Mutational variants of a nanobody modelled against a potential acrAB operon repressor

The target was a potential acrAB operon repressor from Bacillota.

Target sequence: MGNRKEEILIVALHLFARDGYEAVSVSQIAGELDMTKGALYRHYKSKRDIFDSIVKRMEQQDGEQASDYDMPEDEKESMPEEYEDISLDDFVEYSKSMFEYWTEDDFASSFRKMLTIEQFRSEEMQNLYQQYLVSGPAEYVKELFKNMKMNHPEENAVKFYANMFFYYSLYDGAANKTKAKSQFEQMLDRIVEEMKKYEL

Starting nanobody (VHH) binder, numbered sequentially along the chain: QLQLVETGGGLVKPGGSLRLSCVVSGFDILDFKMAWVRQAPGKELEWVSDINPVLGLKYYADSVKGRFTISTDNAKNTLYLQMSSLKPEDTAVYYCARRPVFPPGRYYYWGQGTQVTVSS

This is the structural model for those sequences.
């Protein structure tokens, strides 16, 4: 939790996002902070420990303790109440926030880039990429669309995610980030208007 | 159809052991963070443990740390909780649950639960 431990974590993540996990050494991470390898090892046991700590931070947030494990009142098999109450308009606003998170938040965007590089290098990394960015979130979106009684919820979830992934790539290469973000949001609005007209 | 089916509960003496199982169908546990939560009579739900099945990253509530072990068999789409050194305070209905790894929040899907009773 100390300031130095956080600095190591952030520097390591930035290097992993630029060069990939395998190409980055503990000496390189320590060098970026003007510290020795020995000093770094006081905070983290290994490069893998740093990586695991990055993932732990992505998985855990303040407030994920027992109070965040609400159980639906009616049925244990039902979707959580938050799914049942979300409108398509609420989903659109959430999606715009998620795009901003995965593209503009320093930690989250770097994590996305690291996973994007790493997905081709091991089954573990491939599965983690799927968990965070593809099959995991797509299952979530499909379930939301089913709960809304949308026609073709599976196809619409794929359409939604195809739009997200295209604009991640466009944003990453854009000189004008504000324009790329605006283009994403305009296209999302159009996709949602078509869903309202033809799928609901 | 999504199903999480807990088994392995029962009556056990203090200091004893039980192994809970949760067989999952309708989704792949590799896509989700999997958890055990419990509810003692007249009490609120208590998070017990969770695991990311891809990395095997495991977390435990302080009340069970060192006594309980969470694990998965990903090929069988099954979550386990090995409980040892059981105490009367561990008496509860134990639920298997999932949430997305992302986004974070309260998006849990629950099983029907299995009763664990620890008494002399």
């Amino acid at each position: 939790m100390g300031n130095r431990k956080e600095e190591i974590l952030i520097v390591a993540l930035h290097l992993f996002a630029r060069d990939g996990y395998e190409a980055v050494s503990v000496s390189q991470i320590a060098g970026e902070l003007d510290m020795t390898k020995g000093a770094l090892y006081r905070h983290y046991k290994s490069k893998r420990d740093i990586f695991d700590s990055i993932v732990k931070r992505m998985e855990q947030q303040d407030g994920e303790q027992a109070s965040d494990y609400d159980m639906p009142e009616d049925e244990k098999e039902s979707m959580p109440e938050e799914y049942e109450d979300i409108s398509l308009d609420d989903f659109v606003e959430y999606s715009k926030s998620m795009f901003e998170y995965w593209t503009e938040d320093d930690f989250a965007s770097s994590f996305r880039k690291m996973l994007t590089i790493e997905q081709f290098r091991s089954e573990e990394m491939q599965n983690l990429y799927q968990q965070y960015l593809v099959s995991g979130p797509a299952e979530y979106v499909k379930e939301l669309f089913k709960n809304m009684k949308m026609n073709h919820p599976e196809e619409n979830a794929v359409k939604f995610y195809a739009n997200m992934f295209f604009y991640y790539s466009l944003y990453d290469g854009a000189a004008n980030k504000t324009k790329a973000k605006s283009q994403f949001e305009q296209m999302l609005d159009r996709i949602v208007e078509e869903m309202k007209k033809y799928e609901l | 159809q999504l199903q999480l089916v807990e088994t392995g509960g029962g009556l056990v003496k203090p200091g004893g052991s039980l192994r809970l199982s949760c067989v999952v169908s309708g989704f792949d546990i590799l896509d989700f963070k999997m958890a055990w939560v419990r509810q003692a009579p007249g009490k609120e739900l208590e998070w017990v443990s969770d695991i990311n099945p891809v990395l095997g990253l495991k977390y435990y509530a302080d009340s069970v740390k060192g006594r309980f072990t969470i694990s998965t068999d990903n090929a069988k789409n099954t979550l386990y909780l090995q409980m040892s050194s059981l105490k009367p305070e561990d008496t509860a209905v134990y639920y298997c649950a999932r949430r997305p790894v992302f986004p974070p929040g309260r998006y849990y899907y629950w099983g029907q639960g299995t009763q664990v009773t620890v008494s002399s």

All structures were computed rather than measured, and each effect on binding should be read as a prediction drawn from them.

The first variant combined L55T in CDR2 with Y108D in CDR3, and the predicted verdict was improved binding over the starting design. Binder Leu55 had packed against target Val55, Glu124 and Leu128, whereas the smaller threonine only grazed these residues and Glu59. Binder Tyr108 had rested on target Tyr69, while the aspartate made only marginal contact with target Tyr83 and Tyr140. The binder shifted, its Arg106 gaining a salt bridge to target Glu75 as its Arg98 lost one to target Glu143. The benefit may have come from this repositioning, but neither mutation could be credited alone. This variant became the reference, the best design so far.

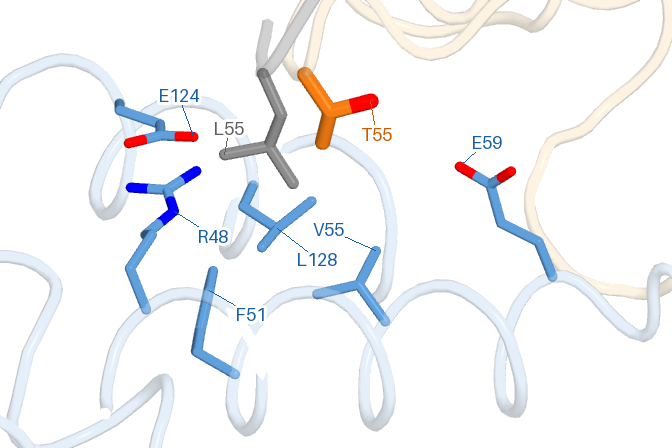
The L55T site near target Val55, Glu59, Glu124 and Leu128, with the old side chain in gray, the new one in orange and target residues in blue. These views use one predicted model apiece and draw its polar contacts as dashes; the description keeps to bonds found in a majority of the models.

Put simply, G26N in CDR1 was predicted to leave the binder holding the target about as tightly as before. Binder Gly26 had only brushed target Glu139, and the asparagine found no lasting partner, suggesting a peripheral position. The mutation was not kept.

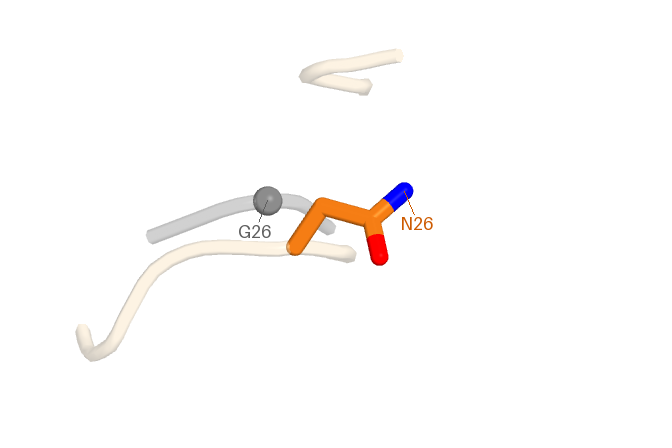
The G26N site, with no target residue near enough to be drawn.

For modelled binding, the CDR3 pair R99Y and D108I was neutral. Binder Arg99 had formed a hydrogen bond to target Tyr69 and a salt bridge to Asp70, both of which the tyrosine gave up. Binder Ile108 packed against target Tyr69 and made a backbone hydrogen bond to Tyr83. These changes may have offset one another, and the reference was retained.

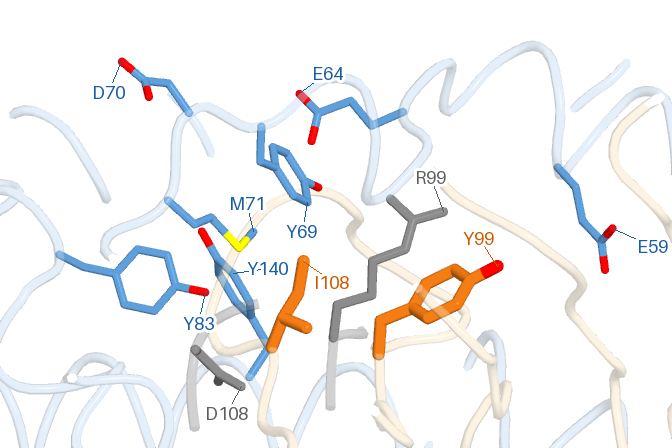
R99Y and D108I, with target residues including Tyr69, Asp70, Tyr83 and Tyr140.

When R99L and Y107M were introduced, the computed verdict was essentially no change in binding. Binder Leu99 lay against target Tyr69 without the polar bonds of arginine, and position 107 exchanged contact with target Tyr69 for Met71. Neither mutation was kept, although the salt bridge from binder Arg99 again appeared replaceable, at least alongside a second change.

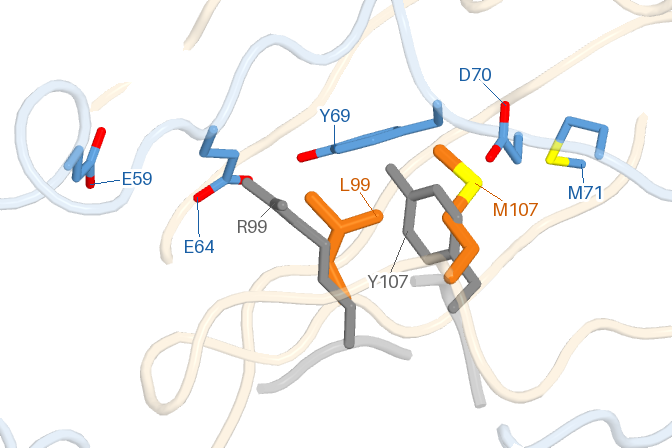
R99L and Y107M, with target residues including Tyr69, Asp70 and Met71.

In the L30I variant, interaction with the target was expected to be largely unaffected. This CDR1 position hydrogen-bonded to target Gln131 through its backbone, which either side chain allowed, probably explaining the tolerance. The reference kept Leu30.

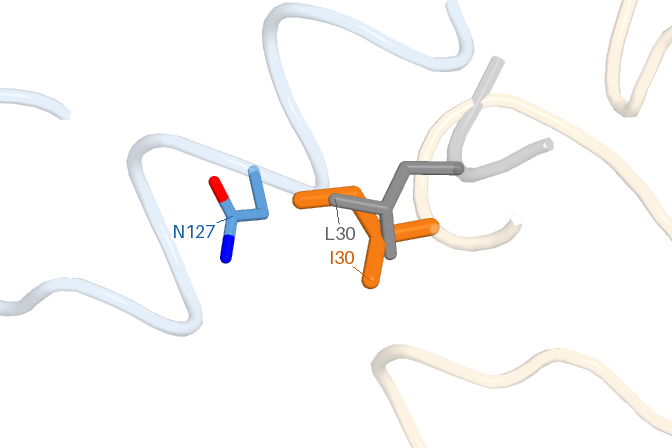
L30I beside target Asn127.

L30Y with V54L, compared with the reference, was predicted to reduce affinity. Binder Tyr30 preserved the backbone bond to target Gln131, and Leu54 in CDR2 touched target Asn127, Leu128 and Gln131 just as valine had. The binder moved, however, and its Asp31 lost a hydrogen bond and packing with target Ser135. Extra bulk at either position may have disturbed the fit, and both mutations were dropped.

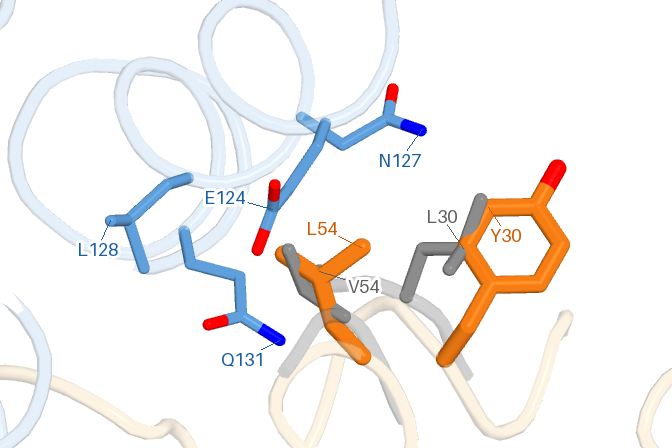
L30Y and V54L, with target Glu124, Asn127, Leu128 and Gln131.

The predicted verdict on N52D in CDR2 was reduced binding. Binder Asn52 had hydrogen-bonded to both target Glu59 and Gln131. Aspartate kept the bond to Gln131, but it lacks the amide hydrogen-bond donor and placed a negative charge beside Glu59. Replacing a hydrogen bond with repulsion was the likely cost, and the asparagine stayed.

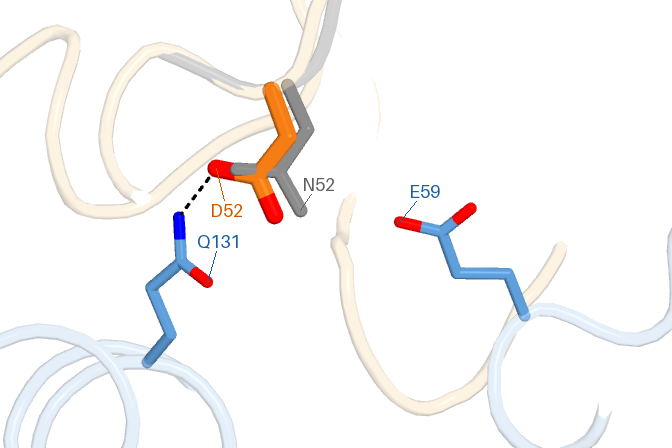
N52D with target Glu59 and Gln131.

In simple terms, V54T with Y107L made the modelled binder hold the target less tightly. Binder Thr54 retained the packing of valine and added a hydrogen bond to target Gln131, while binder Leu107 still met target Tyr69. These local contacts did not explain the decline. The binder also shifted, and its Asp31 lost packing with target Ser135 and Gly136, but that had happened in neutral variants too. The pair was discarded.

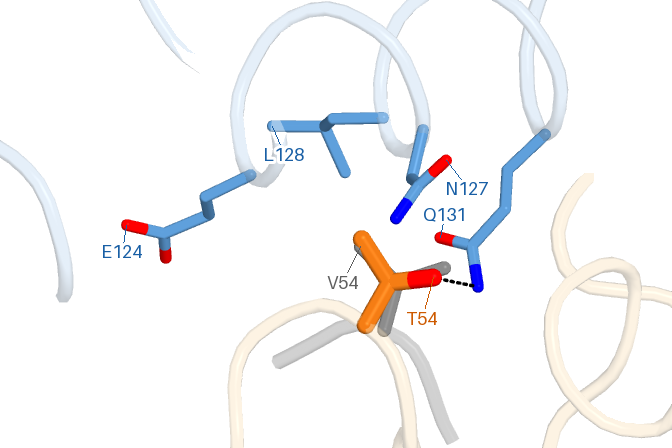
The V54T site with target Glu124, Asn127, Leu128 and Gln131.

For predicted binding, combining D31L in CDR1 with V101A in CDR3 was beneficial. Binder Leu31 gave up the hydrogen bond of aspartate to target Ser135, but still packed against Ser135 and Gly136 and also reached Gln130. Binder Ala101 kept the contacts of valine with target Gln131 and Tyr132. As the binder resettled, its Lys33, Val54 and Leu57 gained packing with target Glu59, Glu124 and Asp52, respectively, perhaps reflecting a closer fit of the loops. This variant became the reference.

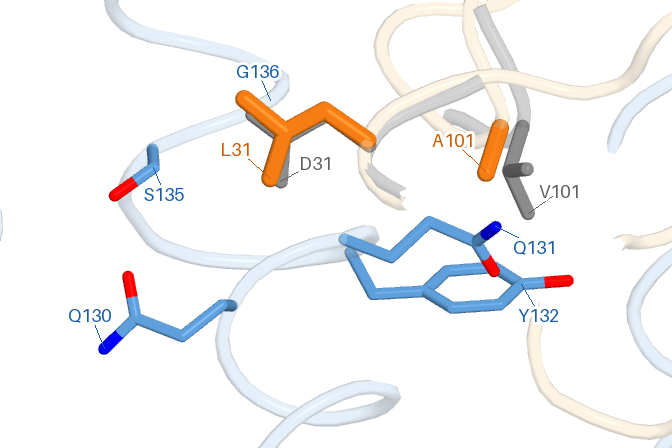
D31L and V101A, with target Gln130, Gln131, Tyr132, Ser135 and Gly136.

When the reversion L31D was introduced, the computed verdict was no appreciable change in binding. Aspartate recovered the hydrogen bond to target Ser135 and lost the contact with Gln130. Because either residue served at position 31, the preceding gain probably came mainly from V101A, whose smaller side chain may have let the binder settle against the target. The reference kept Leu31.

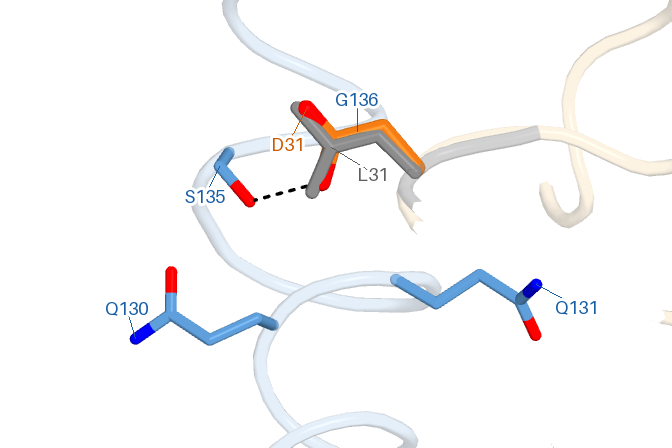
L31D with target Gln130, Gln131, Ser135 and Gly136.

With Y109F in CDR3, the modelled interaction was about as favourable as before. Binder Tyr109 had touched target Tyr83 and hydrogen-bonded to Glu143; phenylalanine, lacking the hydroxyl, lay against Glu143 instead. The hydrogen bond seemed to offer little net advantage, and the reference was unchanged.

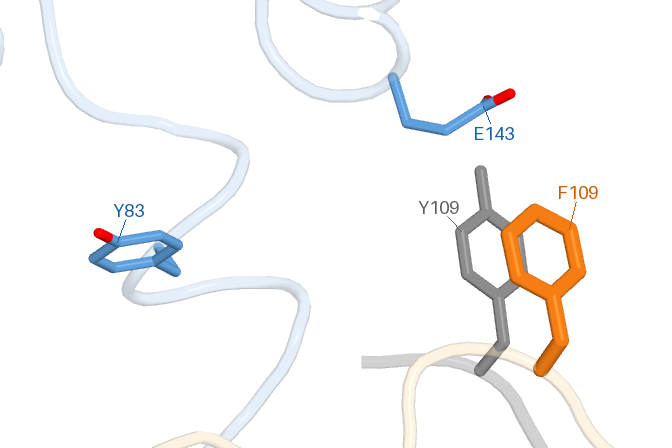
Y109F with target Tyr83 and Glu143.

K33Y with V54L, relative to the reference, was predicted to reduce affinity greatly. Binder Lys33 in CDR1 had formed a salt bridge to target Glu59, whereas tyrosine hydrogen-bonded to Glu59 and Tyr132. In CDR2, position 54 lost contact with target Glu124, and binder Thr55 and Leu57 lost their packing with target Leu128 and Asp52, respectively. The larger side chains may have crowded this loop out of place. V54L had now appeared in both this and an earlier unfavourable pair, which cast suspicion on it, but it was never tested alone. Neither mutation was kept.

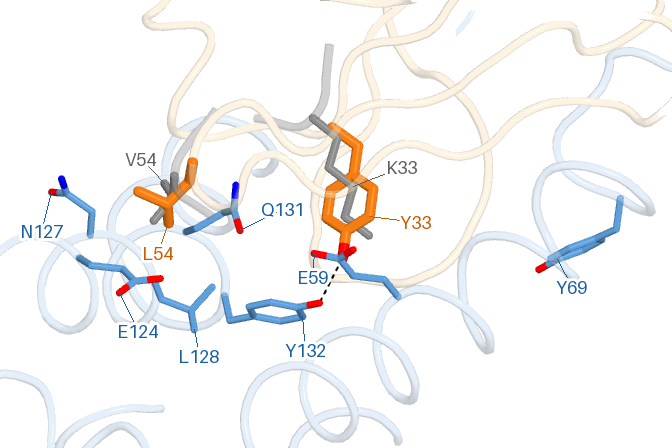
K33Y and V54L, with target residues including Glu59, Glu124, Leu128 and Tyr132.

The computed verdict on F102Y in CDR3 was roughly unchanged binding. Both rings packed among target Met98, Tyr101, Trp102 and Tyr132. This largely aromatic site apparently accommodated the hydroxyl without benefiting from it, and binder Phe102 remained.

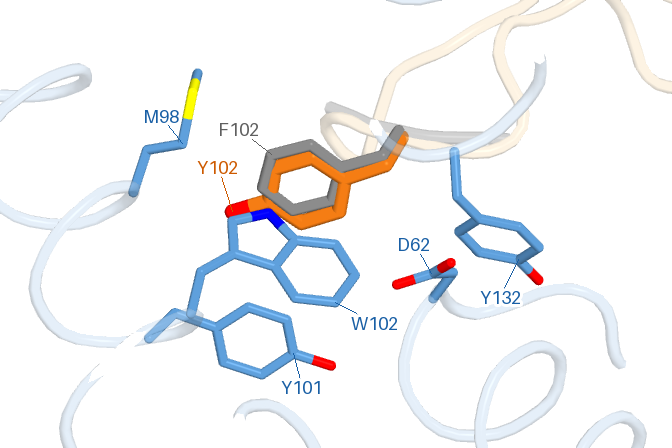
F102Y with target residues including Met98, Tyr101, Trp102 and Tyr132.

Put simply, K33L was predicted to make the binder stick more tightly. Leucine gave up the salt bridge of lysine to target Glu59 but still packed against that residue, and binder Asn52 gained packing there too. Burying a charged group costs favourable contact with water, which a salt bridge does not always repay. A compact nonpolar side chain may have avoided that cost while leaving Glu59 to engage Asn52. This variant became the reference.

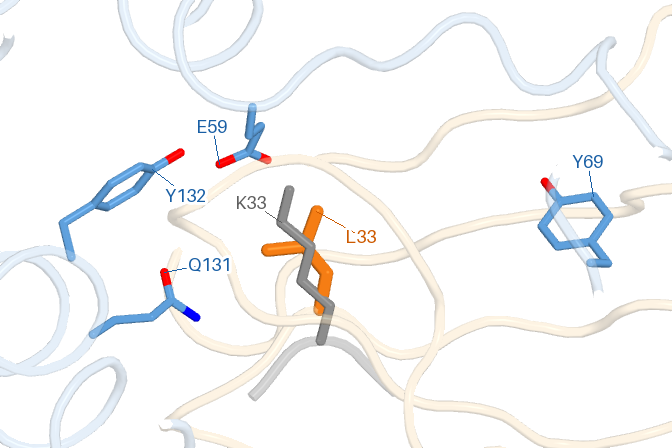
K33L with target Glu59, Tyr69, Gln131 and Tyr132.

For expected binding, K58T together with F102W was neutral. Binder position 58 in CDR2 made no persistent target contact as either residue. The new tryptophan kept contact with target Met98 and Trp102, but exchanged Tyr101 and Tyr132 for Phe91, Pro137, Tyr161 and Met164. Its wider hydrophobic reach brought no net gain in this pair, and neither mutation was adopted.

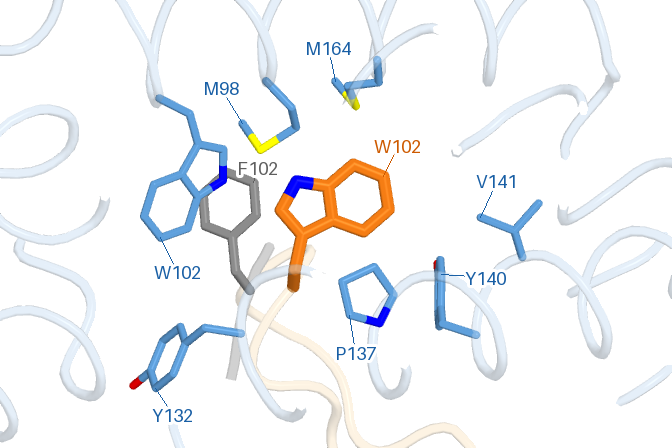
The F102W site with target residues including Met98, Trp102, Tyr132, Pro137 and Met164.

The best design overall was the K33L variant, which also carried D31L, L55T, V101A and Y108D. Its predicted binding was far better than that of the starting design, and its interface was modelled with confidence.

Final sequence: QLQLVETGGGLVKPGGSLRLSCVVSGFDILLFLMAWVRQAPGKELEWVSDINPVTGLKYYADSVKGRFTISTDNAKNTLYLQMSSLKPEDTAVYYCARRPAFPPGRYDYWGQGTQVTVSS

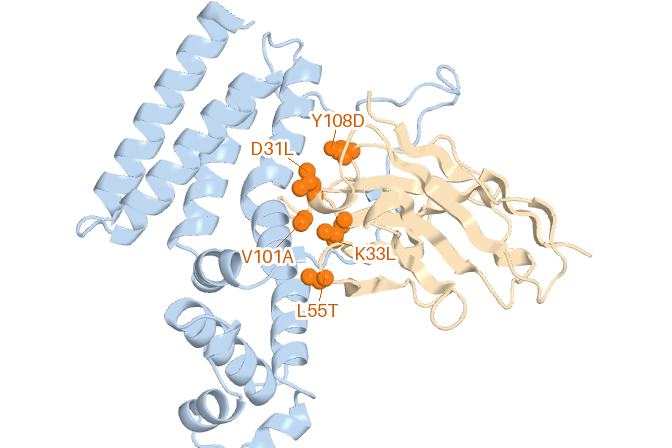
The whole final complex, with the target in pale blue, the binder in pale orange and side chains that differ from the start as orange spheres.

Taken together, the predictions favoured a binder fitted closely around target Glu59 and Gln131. That meant a neutral amide at binder position 52 to hydrogen-bond to both, leucine rather than lysine at 33, probably a small side chain such as alanine at 101, and valine at 54 against target Asn127 and Leu128. An aromatic residue at binder position 102 occupied the site around target Met98 and Trp102, where phenylalanine sufficed, and binder Thr55 and Asp108 were favoured as a pair. Binder positions 26, 30, 31 and 109 tolerated the single substitutions tried. The models argued against a negative charge at binder position 52 and, less certainly because the mutations came in pairs, against replacing Val54 with leucine or threonine or placing tyrosine at 30 or 33.